Biochemist: The target is a predicted nucleic acid-binding protein with a PIN domain, from Balneolaceae.

Target sequence: MAPKLLLDVNVCLDVLLDRKPFVSHSGKIFELGEEGKVALFISGLSFDTLFYVMRPQMGAKKSTDLLKLMLKHIAVAPVNQSVVSKALNANWKDLEDALQYYAALEQGCDFLISRNHTDFKTRELDKIKVLPPIQFLEESFNQK

Starting binder: DEERREYYRAAYSGDWLDLLAEFAKRKGLSVVDAFELALYIALNSDGDGDVDLSERSRELARKYIAQFVAFLRRRRRR

Predicted starting complex, target first:
């Protein structure tokens, strides 16, 4: 089974907006998804953040078009009642990060990929690893 | 220039996202290159001014935009 990866919103923005130098590694993760070597997910909540960042630069229609293109390469992890309840009870300072984390757990993801990985308060009993893109590539696919 | 803007306007039409994904697959474009091309098309489709994206994005657009428009026109005639 290909490992399941939930991508933090910033990893997706790297590719959507060609953000250097990060796009090199974030883009490689999307390539692995296209090759079938990983299964990619983004939380449904992250679309609000994506749109908020993109719309001032290119307007609503163009932002929506690029997000539709991204959906050809990544699936959505739902943010349902269970996910929200768990995130609220976890008492993280950043609720968006908690929502992404618990959406990843609910989807059965093996990894959460984020450049701000130290902000995620993982529990020892959870079976998910939180890594930045470069470390994931080095540890899982022997790339730098 | 006006000829180049015509290509971007033609590309940014109808079901272009589905066709771009197919075109990218046929040309062996990476996912990142497909996003760069899509971004360049979207930002330059208005015809009002230059959007300063990376030199790589400009080179991708220069190389592929006419081919993509031809691909769109062939697919839409069926």
């Amino acid at each position: 089974m290909a490992p399941k990866l939930l991508l933090d919103v910033n990893v997706c923005l790297d590719v959507l907006l060609d953000r250097k130098p990060f796009v090199s590694h974030s883009g490689k993760i999307f390539e692995l998804g296209e090759e079938g070597k990983v299964a990619l997910f983004i939380s449904g909540l992250s679309f609000d953040t994506l749109f908020y960042v993109m719309r001032p630069q290119m307007g609503a229609k163009k932002s929506t078009d690029l997000l539709k293109l991204m959906l050809k390469h990544i699936a959505v992890a739902p943010v349902n009642q269970s996910v929200v309840s768990k995130a609220l009870n976890a008492n993280w300072k950043d609720l968006e990060d908690a929502l992404q984390y618990y959406a990843a757990l609910e989807q059965g993801c093996d990894f959460l990929i984020s450049r701000n990985h130290t902000d995620f308060k993982t529990r020892e009993l959870d079976k998910i690893k939180v890594l930045p893109p470069i470390q994931f590539l080095e540890e899982s696919f022997n790339q730098k | 220039d006006e000829e180049r803007r015509e290509y971007y306007r033609a590309a940014y039409s109808g079901d272009w996202l589905d066709l771009l994904a197919e075109f990218a697959k046929r040309k062996g474009l990476s996912v990142v290159d497909a996003f760069e091309l899509a971004l360049y098309i979207a930002l330059n489709s208005d015809g009002d001014g230059d959007v300063d994206l990376s030199e790589r994005s400009r080179e991708l657009a220069r190389k592929y935009i006419a081919q993509f428009v031809a691909f769109l026109r062939r697919r839409r005639r069926r």

Structural biologist: Every structure and binding outcome here comes from a model's prediction, and none from an experimental measurement.

Biochemist: The first mutant is W16G, in the binder's second helix, where the tryptophan just grazes the target's D65. What happens?

Structural biologist: The modelled interface deteriorates, and the binder has no reliable placement. Glycine may destabilize the helix as well as removing the ring. The starting design remains the reference.

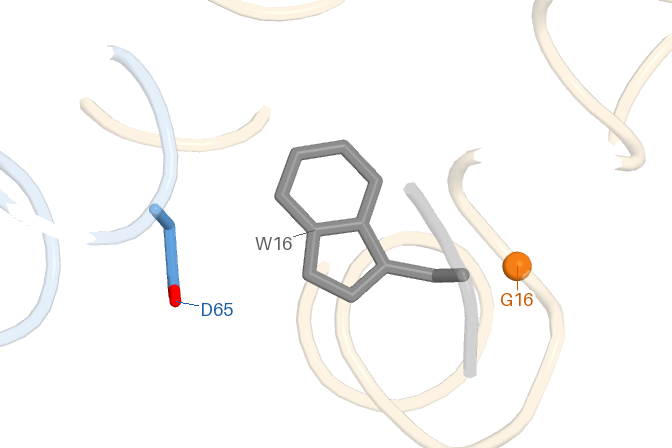
W16G beside the target's D65, with the old side chain in gray, the new one in orange and target residues in blue. Only one of the repeated predictions is pictured each time, with dashes for its possible hydrogen bonds; only those that persist from model to model count as bonds in the text.

Biochemist: Next door, L17 rests against the target's D65. What about L17V?

Structural biologist: Predicted binding is greatly improved, making this the reference. Valine contacts the target's D65, K68 and L69, and the binder's W16 gains a hydrogen bond to D65. The shorter, branched side chain probably lets the helices sit together more snugly.

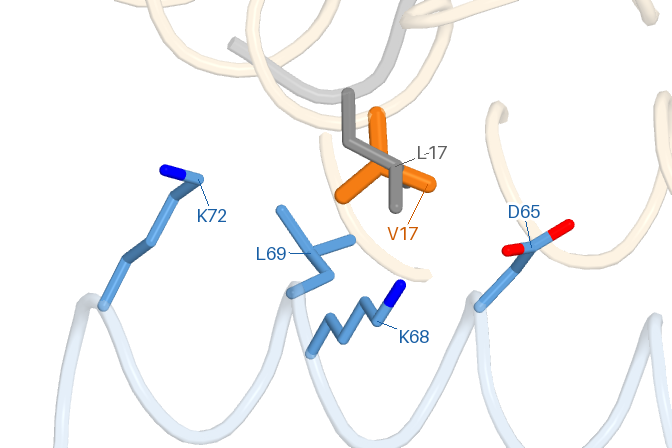
L17V with the target's D65, K68, L69 and K72.

Biochemist: The binder's D18, in the same helix, forms a salt bridge with the target's K72. How does D18W fare?

Structural biologist: It is predicted to bind much more weakly. Tryptophan only brushes the target's K68, which seems poor compensation for losing a charge pair.

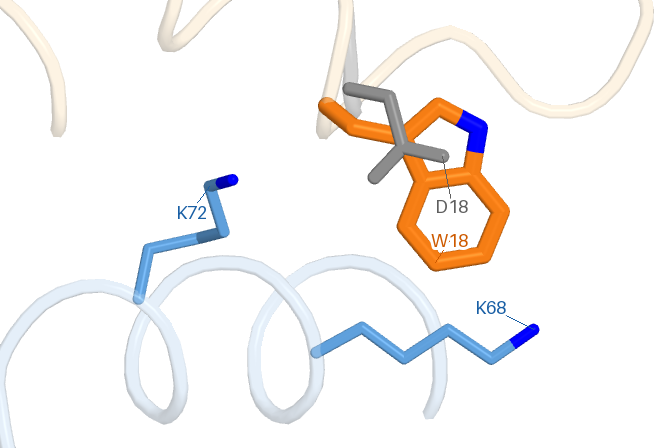
D18W with the target's K68 and K72.

Biochemist: W16 now leans on the target's D65 and hydrogen-bonds to it. What does W16F do?

Structural biologist: That swap is predicted to diminish binding. Phenylalanine keeps no lasting contact with the target. It is aromatic but lacks the indole NH, the likely donor to the aspartate.

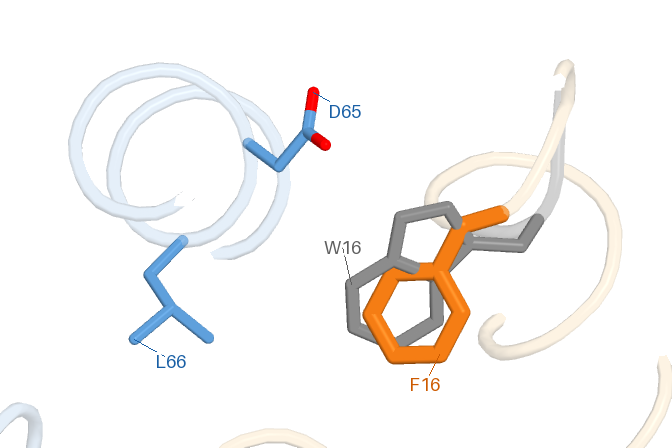
W16F with the target's D65 and L66.

Biochemist: And V17A, where valine sits against the target's D65, K68 and L69?

Structural biologist: Predicted binding is sharply reduced, and the model cannot place the binder with confidence. A lone methyl is probably too small to fill the space valine occupies.

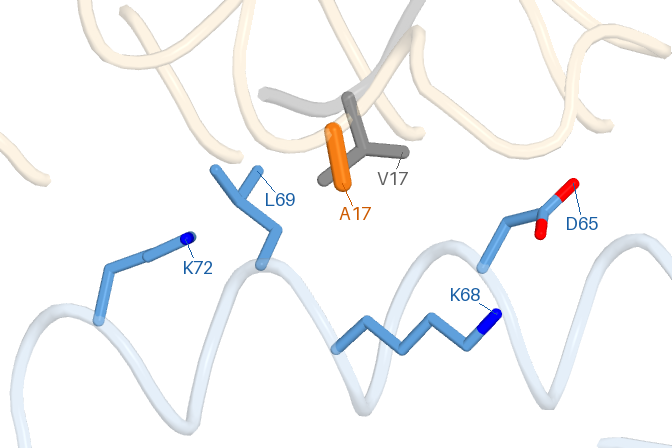
V17A with the target's D65, K68, L69 and K72.

Biochemist: In the binder's third helix, A42 touches the target's K62 and makes a backbone hydrogen bond to it. What comes of A42V?

Structural biologist: The modelled interface improves, so V42 joins V17 in the reference. Valine keeps the K62 interactions and also reaches the target's L66, and that added hydrophobic packing is the likely benefit.

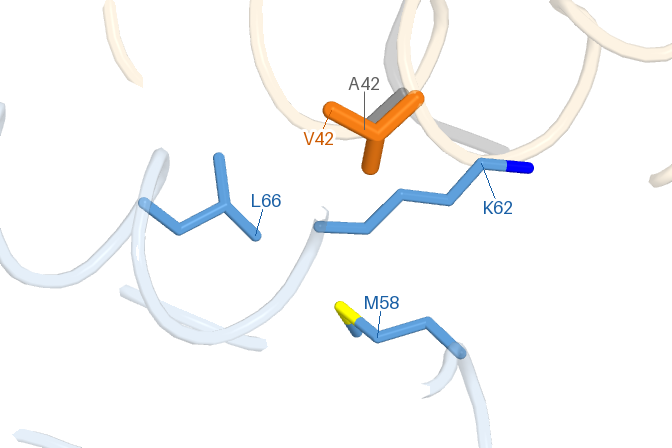
A42V with the target's M58, K62 and L66.

Biochemist: S45, in the following loop, also hydrogen-bonds to the target's K62. What about S45A?

Structural biologist: Predicted binding is essentially unchanged, and the reference keeps serine. Alanine loses the contact, but the bond may be dispensable because K62 has other binder partners, including D46.

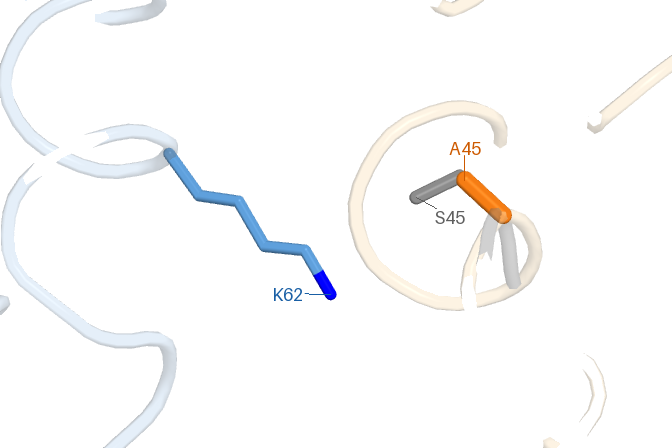
S45A with the target's K62.

Biochemist: What does W16V do to the tryptophan's packing and hydrogen bond with the target's D65?

Structural biologist: The modelled interface deteriorates badly, leaving no dependable binding arrangement. Like glycine and phenylalanine, valine cannot stand in here, which suggests that tryptophan's combination of reach and a donor group matters.

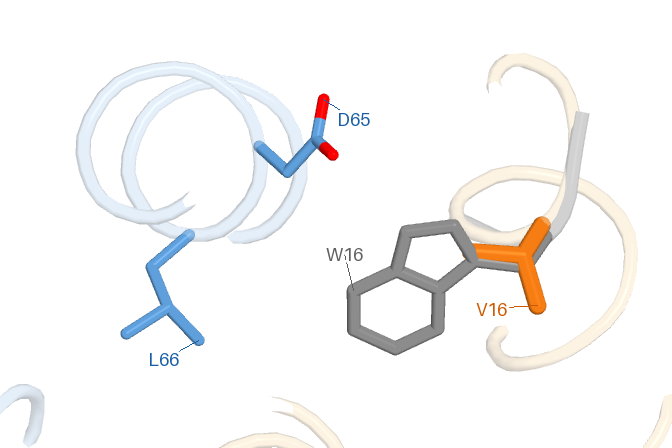
W16V with the target's D65 and L66.

Biochemist: Y12, in a binder loop, lies against the target's K62 and hydrogen-bonds to D65. How does Y12W turn out?

Structural biologist: Predicted binding is strongly reduced. Tryptophan still rests on K62, but the bond to D65 is gone. Its NH presumably cannot reach the spot that tyrosine's hydroxyl does.

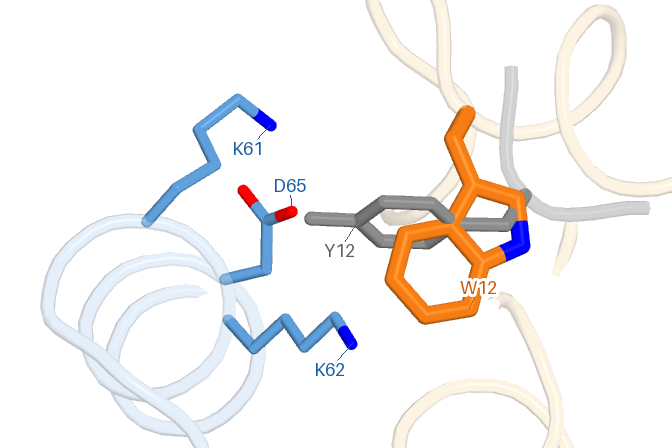
Y12W with the target's K61, K62 and D65.

Biochemist: L43, in the third helix, makes only glancing contact with the target's M58. And L43W?

Structural biologist: This mutant is predicted to bind more weakly. Tryptophan does lie against the target's Q57 and M58, so the contacts don't explain the loss.

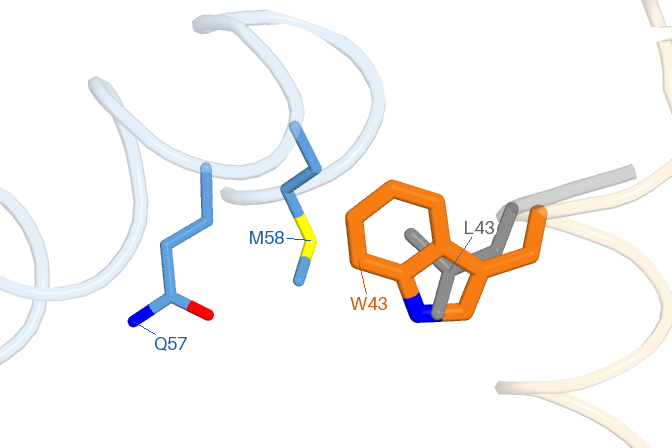
L43W with the target's Q57 and M58.

Biochemist: Earlier in that helix, V31 nestles among the target's F30, E31, E34 and H73, with a backbone hydrogen bond to E31. What about V31K?

Structural biologist: The swap is predicted to diminish binding severely, and the binder's position becomes uncertain. Despite the nearby glutamates, a long, charged side chain probably fits poorly where a compact one meets F30.

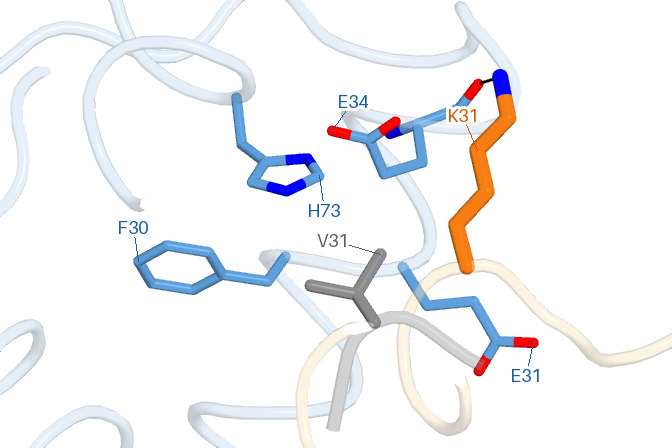
V31K with the target's F30, E31, E34 and H73.

Biochemist: E36, also in the third helix, touches the target's D18, putting like charges together. What does E36G give?

Structural biologist: Predicted binding stays about level, so the reference keeps E36. Glycine has no steady contact, while the binder's S54 gains hydrogen bonds to the target's D18. Binder residues S30, V31 and V32 lose theirs to the target's E31, though V32 now packs against it. The gains and losses may cancel.

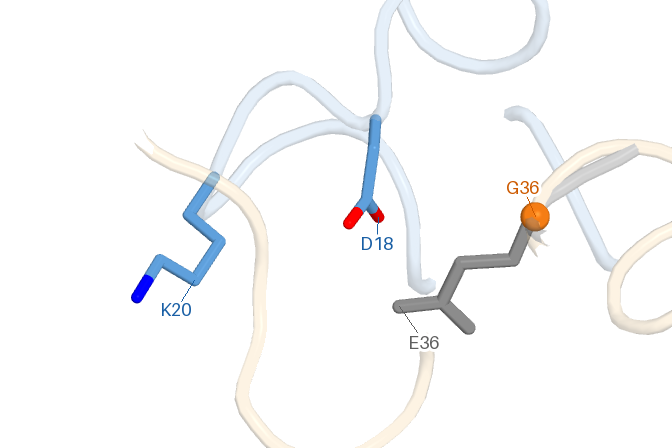
E36G with the target's D18 and K20.

Biochemist: Back to V31, amid the target's F30, E31, E34 and H73. How does V31Y do?

Structural biologist: It is predicted to bind far more weakly. Tyrosine contacts the target's V15, F30 and H73, and its backbone bonds to E34 instead of E31. The binder's V32 loses its bond to E31, and F35 trades the target's H73 for L66. As with lysine, the side chain seems too large, here shifting the helix.

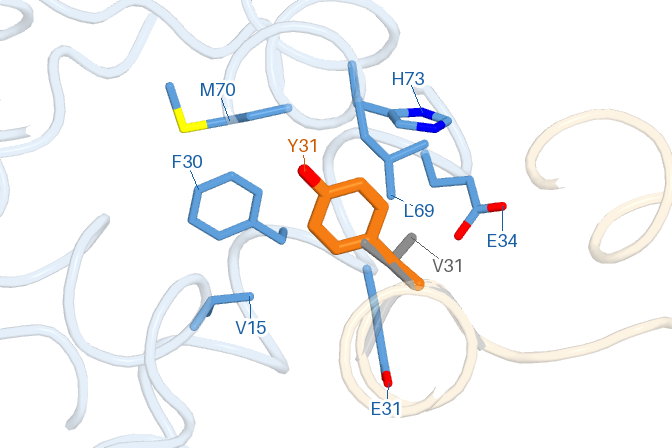
V31Y with the target's V15, F30, E31, E34, L69, M70 and H73.

Biochemist: Y40, in the third helix, has no persistent contact with the target. What happens with Y40M?

Structural biologist: It is predicted to boost binding, and the reference now carries M40 too. Methionine makes no steady contact either, so the interface offers no explanation. Better packing within the binder is one possibility.

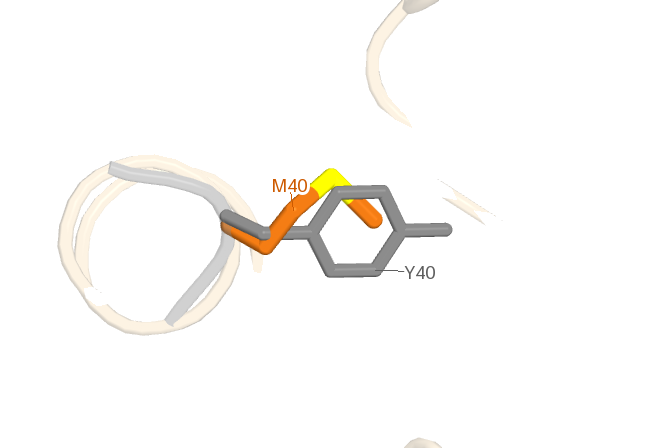
Y40M, with no target residue near enough to be drawn.

Biochemist: A34, in the same helix, skims the target's L69. What about A34L?

Structural biologist: Predicted binding hardly moves, and alanine stays. Leucine packs against L69, so there is apparently room, but little to gain from filling it.

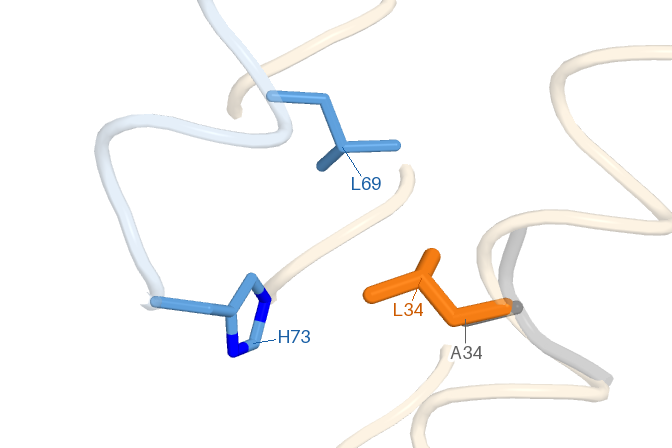
A34L with the target's L69 and H73.

Biochemist: In the binder's first helix, A10 has no regular partner on the target. What does A10E do?

Structural biologist: The modelled interface is about as good as before, so the swap is not kept. Glutamate finds no partner either, and its charge probably lies too far away to matter.

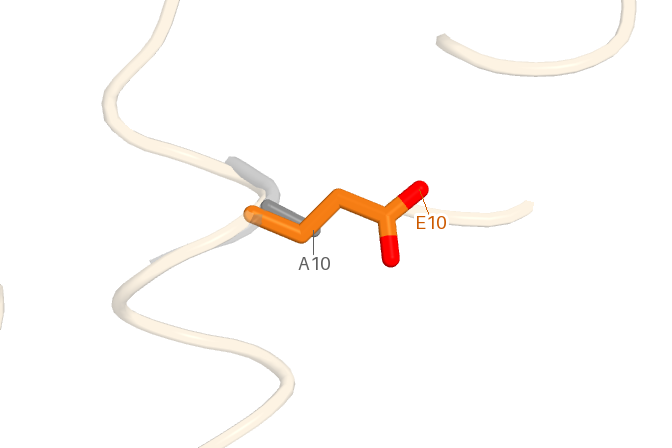
A10E, with no target residue close enough to show.

Biochemist: Y7, in that helix, also lacks a steady target contact. And Y7R?

Structural biologist: Predicted binding is effectively unchanged, and tyrosine stays. Arginine doesn't engage the target. The binder's L53 picks up contact with the target's D18, apparently to little effect.

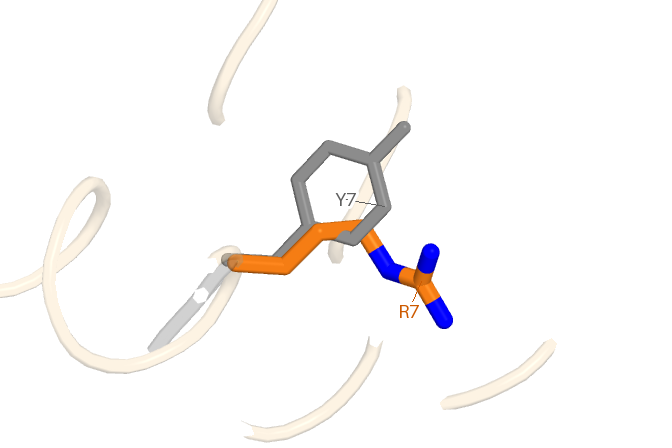
Y7R, with no target residue within drawing range.

Biochemist: V17 sits against the target's D65, K68 and L69. What does V17L do with V42 and M40 present?

Structural biologist: The modelled interface deteriorates markedly. Leucine touches D65 and K68 but misses L69, and the binder's W16 loses its hydrogen bond to D65. This mirrors L17V, suggesting that leucine is too long here and alanine too short.

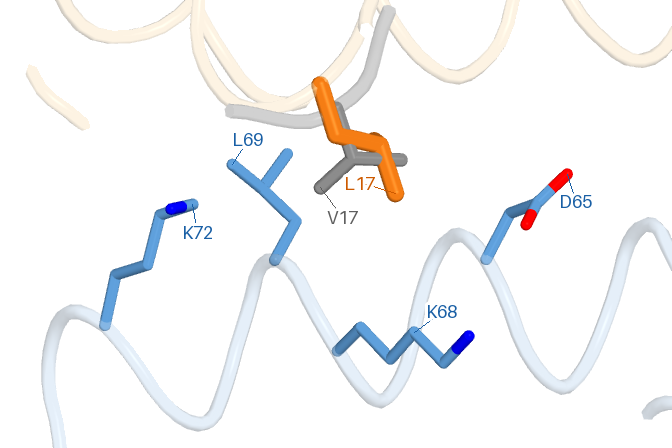
V17L with the target's D65, K68, L69 and K72.

Biochemist: Which design comes out best overall?

Structural biologist: L17V+Y40M+A42V. It is predicted to bind much more tightly than the starting design, with a confidently modelled interface.

Final sequence: DEERREYYRAAYSGDWVDLLAEFAKRKGLSVVDAFELALMIVLNSDGDGDVDLSERSRELARKYIAQFVAFLRRRRRR

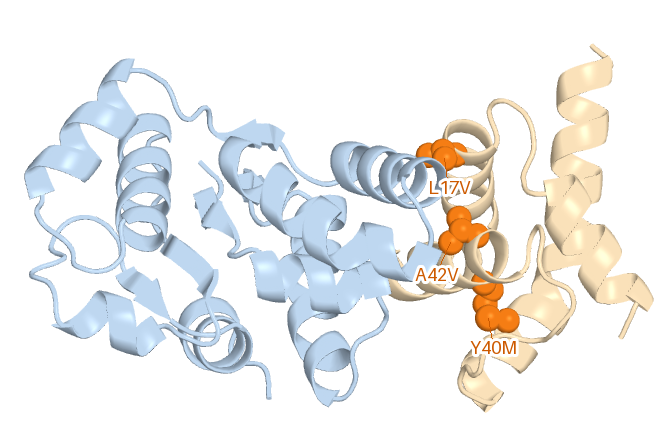
The final complex, with the target pale blue, the binder pale orange and the side chains that differ from the start as orange spheres.

Biochemist: So what does this target want from a binder?

Structural biologist: The predictions favor compact hydrophobic side chains at binder positions 17, 31 and 42. Valine suits each, against the target's L69, F30 and L66 respectively. The binder's F35 lies on the target's V15, L16, L69, M70 and H73, and L39 on its L17, though neither binder position is varied.

Around that nonpolar patch, they favor well-placed polar partners: the binder's Y12 and W16 hydrogen-bonding to the target's D65, and the binder's D18 pairing with K72. The target's K62 is held by Y12, V42, S45 and D46, of which the serine appears dispensable. Methionine is preferred to tyrosine at binder position 40, for unclear reasons, while positions 7, 10, 34 and 36 tolerate the swaps tried.

In the binder, the predictions argue against leucine or alanine at 17, lysine or tyrosine at 31, replacing W16, and putting tryptophan at 12, 18 or 43.